The binder covers a mostly helical surface of a DUF721 domain-containing protein from Flavobacteriales, where exposed methionine and leucine side chains lie among charged residues, with a loop alongside. All structures and outcomes here are computed, with each mutation's effect inferred from a modelled interface rather than measured.

The target sequence is: MRSQEKSIGEILKLMTREYGMELKLLQAQAIDAWYSEVPPVFKEHISEVFMLERKLIVRLDDDVLRHELHYHRSTLVERINGHLDRPLVQEIILK

The binder is a 113-residue nanobody, which starts as: DVQLVESGGGLVQPGGSLRLSCAASESIFSNSLMAWYRQGPGEQRELVAVISSGGTTVYADSVKGRFTISRDNAKNMVYLLMSNLRPEDTAVYYCNRLHGEPWGQGTQVTVSS

Predicted complex (target, then binder):
């Protein structure tokens, strides 16, 4: 089935697409993990959650809540990454 | 002992639907990101969709909104529901774990009027 003469370029193209799709999947998992780890009371104050590469961006409309989450960021990173097929999130950025 | 068996392909008119099935050995399936790929005539194999063991999915832009990947972990099965099929979807479809080898024989999907 797979050609013995398949070029290095063809192999690299498929691998690149696989890693790109894997990244998108891990990013989706990270967003789901964020919502599973954050108490429901915070939901009303979160206006945006998205991934930019390996950064989880969270926009909040409450300064007290944003300040409180700031001190728990490294613990949340570890807990979020624990839900993923492999670790992705390097930092959480609260805006 | 490594087996990937794709089925469910066929000839279908544009706008039609097909459901592909993939039976995988437990050694391939367990705790794996499972994927569907396709290879059209004279084309390189391309990744179509990926699903995690927990059910998280991601799709290539060309099929998003038309194809649905799913899995049954109890039966070691992966599925691809293809809707609103177009002639450019004509290809041999393969399943595998992401980054996996070797490949099964695939199942042919032909979309033609």
């Amino acid at each position: 089935m797979r050609s013995q003469e398949k070029s290095i370029g063809e192999i690299l193209k498929l691998m690149t697409r696989e890693y790109g799709m894997e990244l998108k999947l891990l990013q989706a998992q990270a967003i789901d993990a964020w919502y599973s780890e954050v108490p429901p009371v915070f939901k009303e104050h979160i206006s945006e959650v998205f991934m930019l590469e390996r950064k989880l961006i969270v926009r909040l409309d409450d300064d007290v809540l944003r300040h409180e989450l700031h001190y728990h960021r490294s613990t949340l990173v570890e807990r979020i990454n624990g839900h993923l097929d492999r670790p992705l999130v390097q930092e959480i950025i609260l805006k | 002992d490594v087996q990937l068996v794709e089925s469910g392909g066929g000839l279908v008119q544009p706008g039609g639907s097909l459901r592909l099935s993939c039976a995988a050995s437990e050694s391939i399936f367990s705790n794996s990101l499972m994927a569907w790929y396709r290879q059209g005539p004279g084309e390189q194999r391309e990744l179509v969709a990926v699903i995690s063991s927990g059910g998280t999915t991601v799709y290539a832009d060309s099929v998003k909104g038309r194809f649905t990947i799913s899995r049954d972990n109890a039966k070691n099965m992966v599925y691809l529901l293809m809707s609103n099929l177009r002639p450019e979807d004509t290809a041999v479809y393969y399943c595998n774990r992401l980054h996996g080898e070797p490949w099964g024989q695939g199942t042919q999907v032909t979309v033609s009027s």

Numbering runs sequentially along each chain, with no antibody scheme. In the starting model, binder Leu33, Val50, Thr56 and Val58 gather around target Leu25, while binder Leu47 and Val58 rest on target Met21. Binder Tyr37, Leu98 and His99 meet target Glu18, and the last two also reach target Glu22. Binder Glu46 forms a salt bridge with target Arg17. This design is the current lead, and each variant is built on whichever design holds that place.

Where does the L98N variant land relative to the current lead? It is predicted to land far below. Leu98, in the binder's CDR3 loop, lies against target Glu18 and Glu22, whereas the asparagine variant yields no reliable binding pose. Glutamate has a nonpolar stem beneath its charged tip, and leucine may cover those stems in a way that a small polar amide cannot.

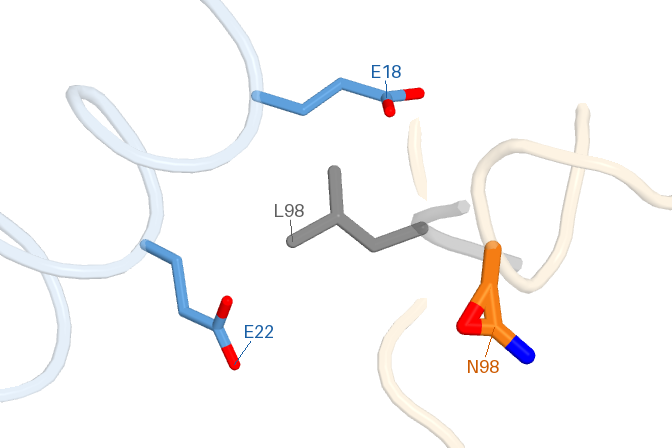
L98N is laid onto the earlier design's pose, with the old side chain in gray, the new in orange, and target Glu18 and Glu22 in blue. Each close-up shows one of several predicted models, with close polar atoms joined by dashes; a bond that most other predictions lack is treated as absent in the text.

Could L33I with V50T give the binder a tighter hold? No, the predicted hold stays similar, and neither mutation is kept. In CDR1, Ile33 retains leucine's contacts with target Leu25 and Asp85 and adds target Gln29. In CDR2, Thr50 only grazes the Leu25 that valine packs against. A small gain may offset a small loss, or both changes may simply be mild.

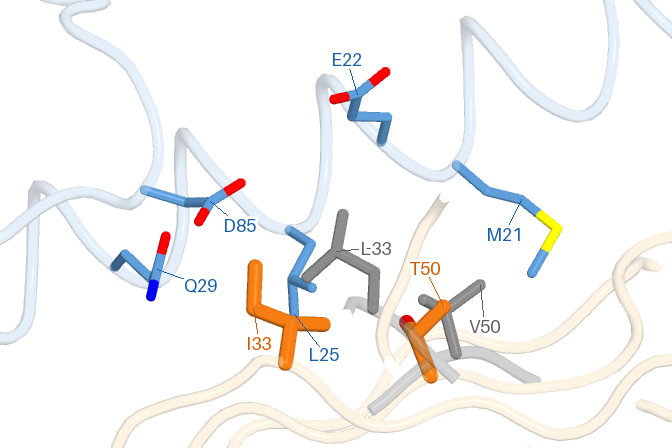
L33I and V50T are shown with target Met21, Glu22, Leu25, Gln29 and Asp85.

Is L33N with E101Q an upgrade? No, it is modelled as more of a sidegrade, so the current lead stays. Binder Asn33 keeps target Leu25 but lets go of Asp85, and CDR3 position 101 has no steady target contact before or after. Binder Tyr37 and His99 also lose their hydrogen bonds to target Glu18. The contacts do not explain why these losses cost so little.

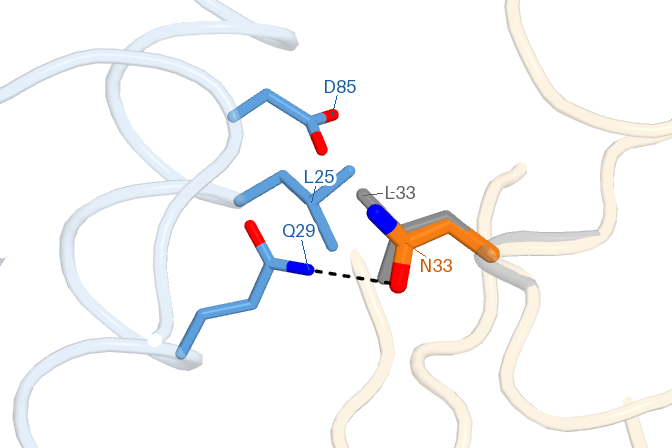
L33N is shown with target Leu25, Gln29 and Asp85, the old binder laid onto the new pose.

Does T56Q with L98S improve binding? No, predicted binding is much worse. Binder Thr56, in CDR2, normally touches target Leu25, and binder Leu98 covers the two target glutamates, but the variant cannot be placed with confidence. Losing the leucine could be enough, as L98N suggests, so the effect of Gln56 remains unknown.

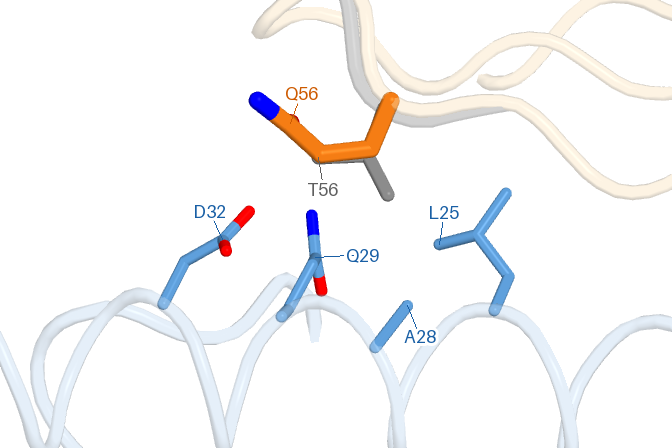
T56Q is laid onto the earlier pose beside target Leu25, Ala28, Gln29 and Asp32.

Should S32L go into an affinity-maturation round? No, it is expected to undermine binding severely. Ser32, in CDR1, makes no steady contact with the target, yet leucine here leaves no dependable pose. No lost contact accounts for this, though the larger side chain might disturb the loop that carries binder Leu33.

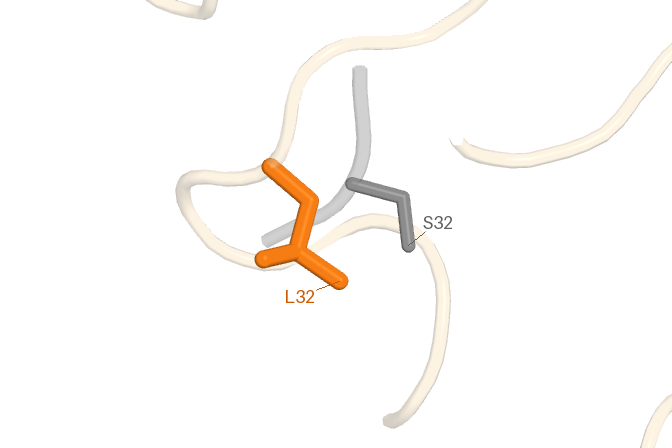
S32L is shown with no target residue close enough to be drawn.

Where does Y59R stand against the current lead? It is predicted to be on par and is not carried forward. Tyrosine and arginine at this CDR2 position both just brush target Met21. Such a marginal contact plausibly leaves room for very different chemistry.

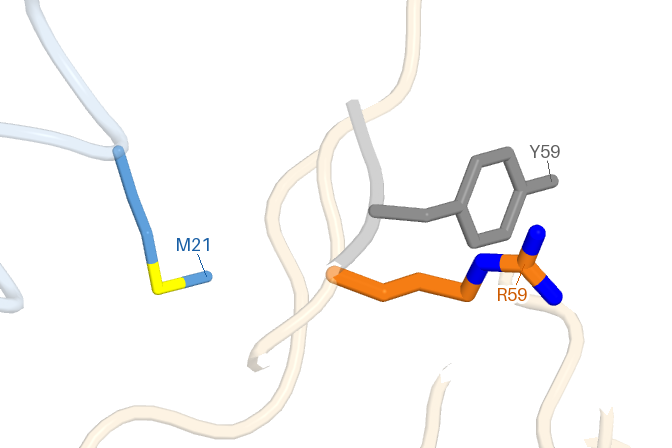
Y59R is shown with target Met21.

Could L33I with H99R tighten the binder's hold? Yes, the predicted hold is tighter, and this variant becomes the current lead. Binder His99 hydrogen-bonds to target Glu18 and Glu22. Arg99 trades those bonds for a salt bridge to Glu22 while still lying against target Glu18 and Tyr19. Binder Ile33 adds Glu22 to its position's contacts. Elsewhere, binder Ser52 gains a hydrogen bond to target Gln29, and binder Glu46 loses its salt bridge. A positive charge suits this acidic patch, making arginine a plausible cause, but neither mutation is tested alone.

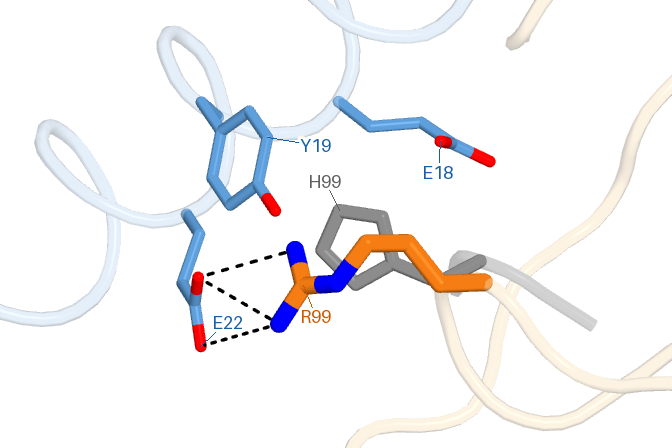
H99R is shown with target Glu18, Tyr19 and Glu22.

Is I51Y with L98I an upgrade? No, it is a large predicted downgrade, with no trustworthy pose. In the current lead, CDR2 residue Ile51 hardly reaches target Leu25, while binder Leu98 sits on target Glu18 and Glu22. Isoleucine branches closer to the backbone and may fit that spot poorly, or the bulky tyrosine may distort CDR2. The pair cannot separate these possibilities.

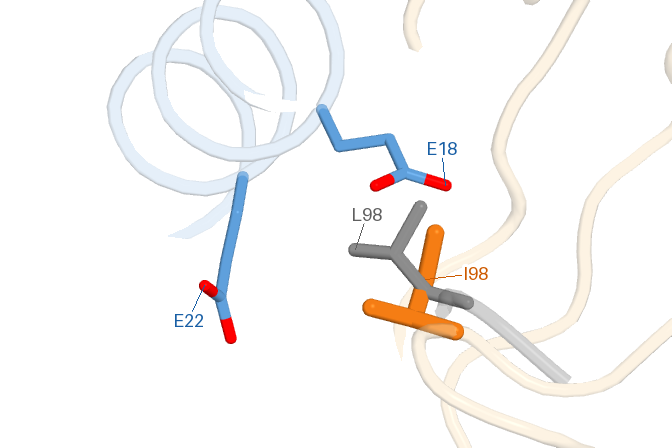
L98I is laid onto the earlier pose beside target Glu18 and Glu22.

Does S52W improve binding to the target? No, it makes computed binding far worse. Binder Ser52, in CDR2, fits against target Leu25 and hydrogen-bonds to target Gln29. With tryptophan there is no convincing arrangement of the complex, probably because its double ring needs more room than this site offers.

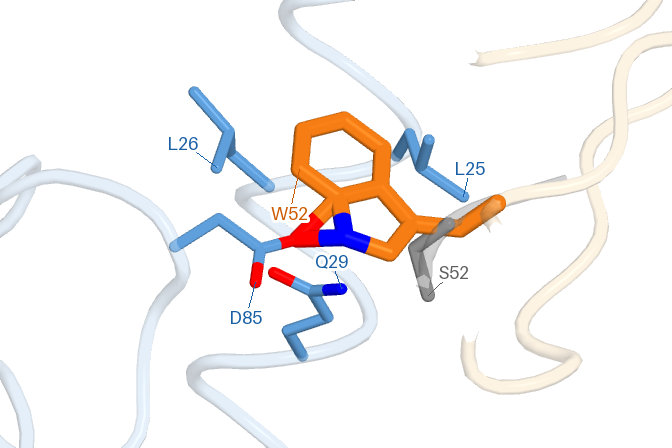
S52W is shown with target Leu25, Leu26, Gln29 and Asp85.

Does V58W belong in an affinity-maturation round? No, it is predicted to weaken binding sharply. Binder Val58, in CDR2, nestles among target Met21, Lys24 and Leu25, and the variant has no reliable pose. Tryptophan is also hydrophobic, so size and shape are the likely problem.

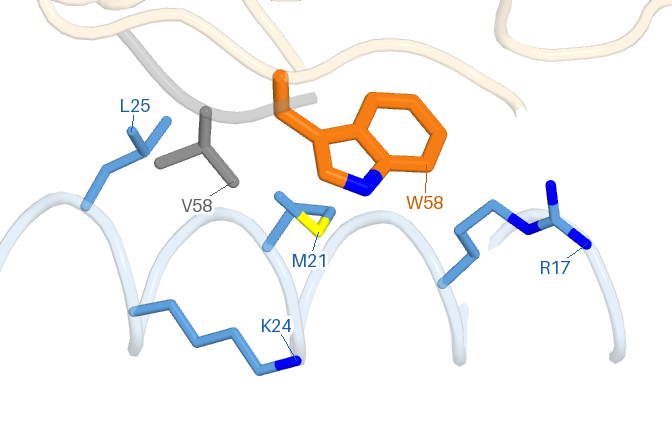
V58W is shown with target Arg17, Met21, Lys24 and Leu25.

Where does V50R land relative to the current lead? The prediction puts it far below. Binder Val50 now touches both Met21 and Leu25 of the target, while the arginine variant cannot be positioned with confidence. The valine-sized threonine is tolerated alongside L33I, which suggests that this nonpolar patch accepts some polarity but not a long, charged side chain.

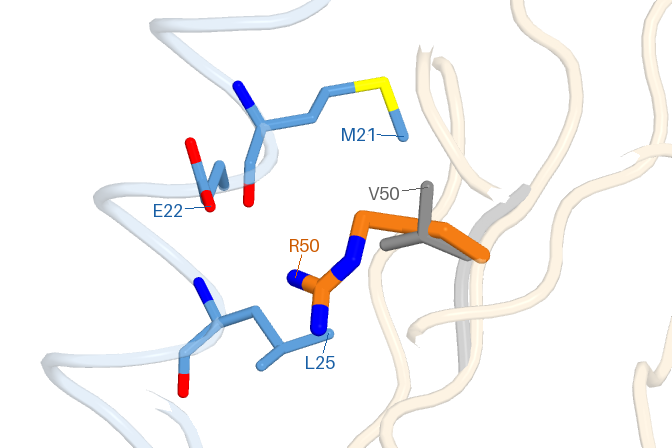
V50R is laid onto the earlier pose beside target Met21, Glu22 and Leu25.

Could S52D give the binder a firmer hold? No, the modelled hold is looser. Binder Asp52 keeps serine's contact with target Leu25 and its hydrogen bond to target Gln29, but brings a negative charge close to target Asp85. Binder Thr56 also loses contact with Gln29. Repulsion is a reasonable explanation, and together with S52W it suggests that this position prefers a small, neutral residue.

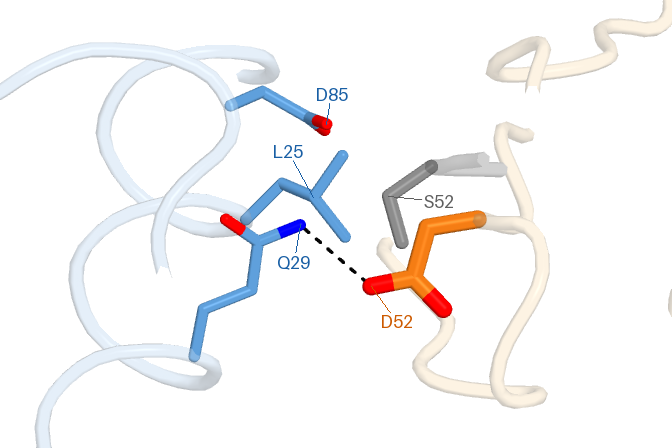
S52D is shown with target Leu25, Gln29 and Asp85.

Is N31F with I51V an upgrade? No, the prediction is a steep downgrade, without a dependable pose. Binder Asn31, in CDR1, only skims target Asp85, and binder Ile51 only skims target Leu25, so the contacts explain little. Either mutation could alter the shape of its loop.

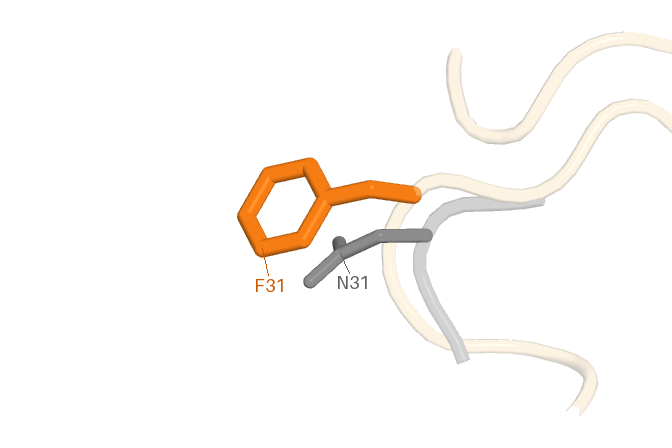
N31F is laid onto the earlier pose, with no target residue near enough to be drawn.

Does V58N with R99Q improve binding? No, binding is predicted to be much worse. Binder Asn58 still touches target Lys24 and hydrogen-bonds to the backbone of target Met21, but gives up valine's packing against Met21 and Leu25. Binder Gln99 keeps target Glu18 while losing target Tyr19 and the salt bridge to Glu22. Binder Ser53 gains hydrogen bonds to target Asp85. The new bonds apparently cannot repay the combined loss of nonpolar packing and charge pairing.

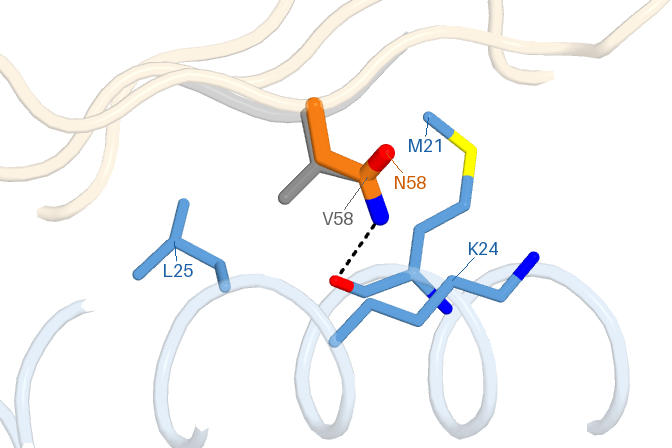
V58N is shown with target Met21, Lys24 and Leu25.

Should L98E go forward into affinity maturation? No, it is expected to damage binding badly, and no credible pose emerges. The mutation puts a negative charge where the binder's leucine meets target Glu18 and Glu22. Repulsion may contribute, but neutral asparagine also fares badly, so losing leucine's nonpolar fit is the simpler shared explanation.

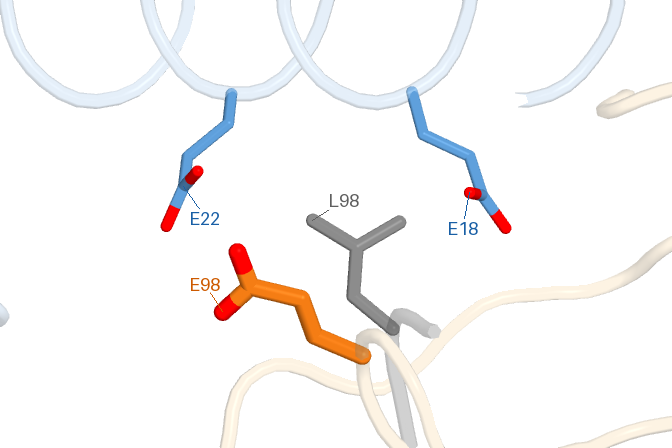
L98E is laid onto the earlier pose beside target Glu18 and Glu22.

How does I33P compare with the current lead? It is predicted to fall far below. Binder Pro33 still meets target Leu25 and Asp85 but no longer Glu22. Binder Val50 loses target Leu25 and binder Leu98 loses target Glu18, although binder Thr56 gains a hydrogen bond to target Asp32. Proline restricts the backbone and lacks an amide hydrogen, which may shift the binding face beyond the mutated site.

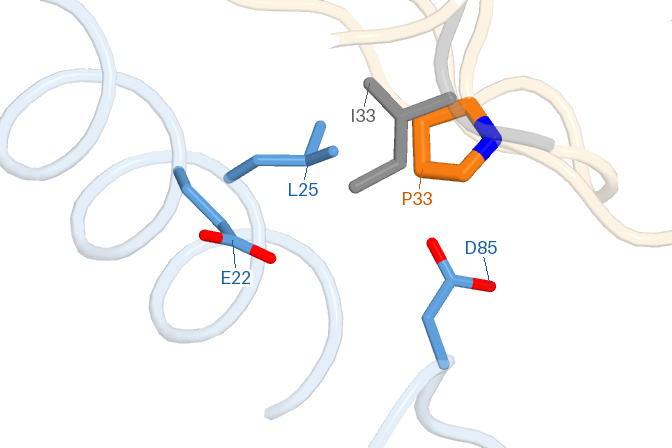
I33P is shown with target Glu22, Leu25 and Asp85.

Could I33M with I51P give a tighter hold? No, the predicted hold is far looser. The current lead sets Ile33 against target Glu22, Leu25 and Asp85, with binder Ile51 at the fringe of the interface, whereas the variant has no well-defined pose. Proline may disrupt the backbone between binder Val50 and Ser52, but methionine's share of the effect is unknown.

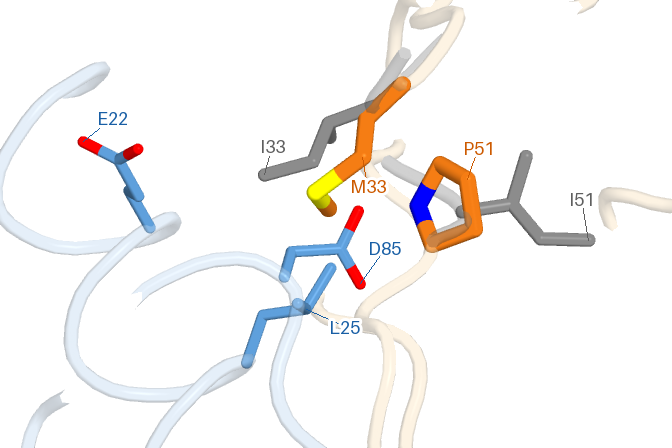
I33M and I51P are laid onto the earlier pose beside target Glu22, Leu25 and Asp85.

Is I33K with R99Y an upgrade? No, it is a predicted sidegrade and is not kept. Binder Lys33 still packs against target Glu22 and Leu25 and now forms salt bridges with Glu22 and Asp85. Binder Tyr99 lacks arginine's salt bridge but hydrogen-bonds to target Glu22, with further bonds involving backbone atoms to target Glu18 and Tyr19. Binder Thr56 gains a hydrogen bond to target Asp32, while binder Val50 loses target Leu25 and binder Ser52 loses its bond to target Gln29. Gains and losses seem to balance, perhaps because a positive charge still reaches Glu22.

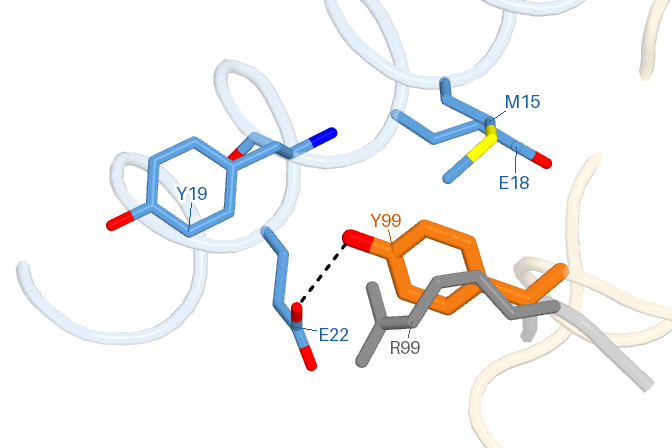
R99Y is shown with target Met15, Glu18, Tyr19 and Glu22.

Does T56N improve binding? Yes, predicted binding improves, and the variant becomes the current lead. Where binder Thr56 rests on target Gln29, Asn56 touches both Ala28 and Gln29 and hydrogen-bonds to target Asp32. Binder Ser52 exchanges its hydrogen bond to Gln29 for packing, and binder Ser53 bonds to target Asp85 through both backbone and side chain. The amide appears to suit this polar edge, adding bonds while the nonpolar center stays covered.

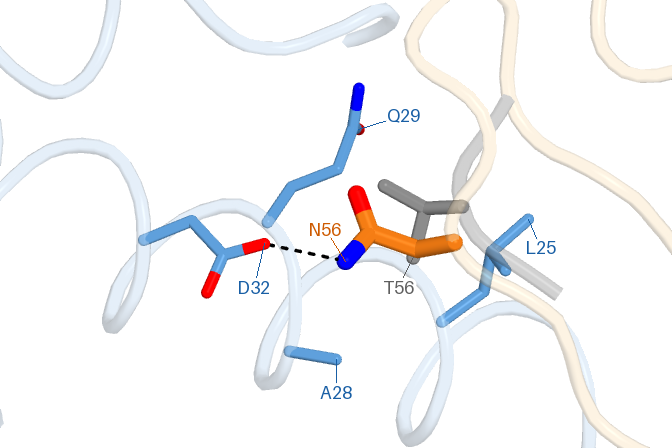
T56N is shown with target Leu25, Ala28, Gln29 and Asp32.

The best design overall carries L33I, T56N and H99R. It is predicted to bind far better than the starting design, and its interface is modelled with confidence.

Its sequence is: DVQLVESGGGLVQPGGSLRLSCAASESIFSNSIMAWYRQGPGEQRELVAVISSGGNTVYADSVKGRFTISRDNAKNMVYLLMSNLRPEDTAVYYCNRLRGEPWGQGTQVTVSS

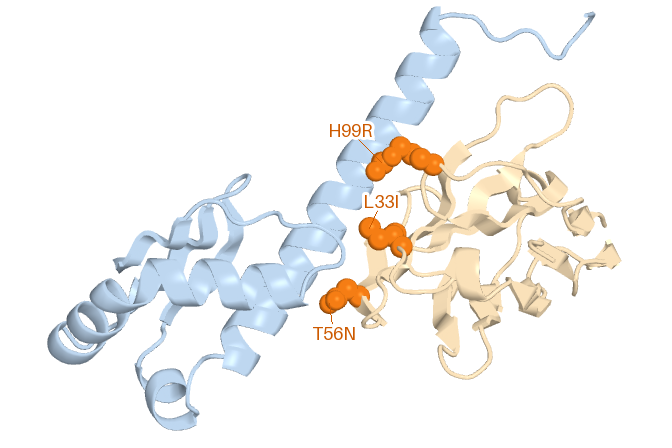
The whole final complex is shown with the target in pale blue, the binder in pale orange, and the side chains that differ from the start as orange spheres.

The predictions favor a binder that covers target Met21 and Leu25 with modestly sized nonpolar side chains, supplied here by Ile33, Leu47, Val50 and Val58. Of these, position 33 appears adaptable, accepting asparagine or lysine in paired mutations. Against target Glu18 and Glu22, the favored arrangement is a hydrogen bond from binder Tyr37, a leucine at binder position 98 and a positive charge within reach of Glu22. Binder Arg99 provides that charge, although it also lies near the like-charged target Arg86. Toward target Gln29, Asp32 and Asp85, the predictions favor small, neutral, polar residues, namely binder Ser52, Ser53 and Asn56.

On the binder, they disfavor bulky rings at 52 or 58, a long charged residue at 50, a negative charge at 52, polar or acidic replacements at 98, and proline at 33. Positions 31, 32 and 51 also call for caution: they make little or no contact with the target, yet every variant that changes them is predicted to bind far worse, although only position 32 is tested on its own.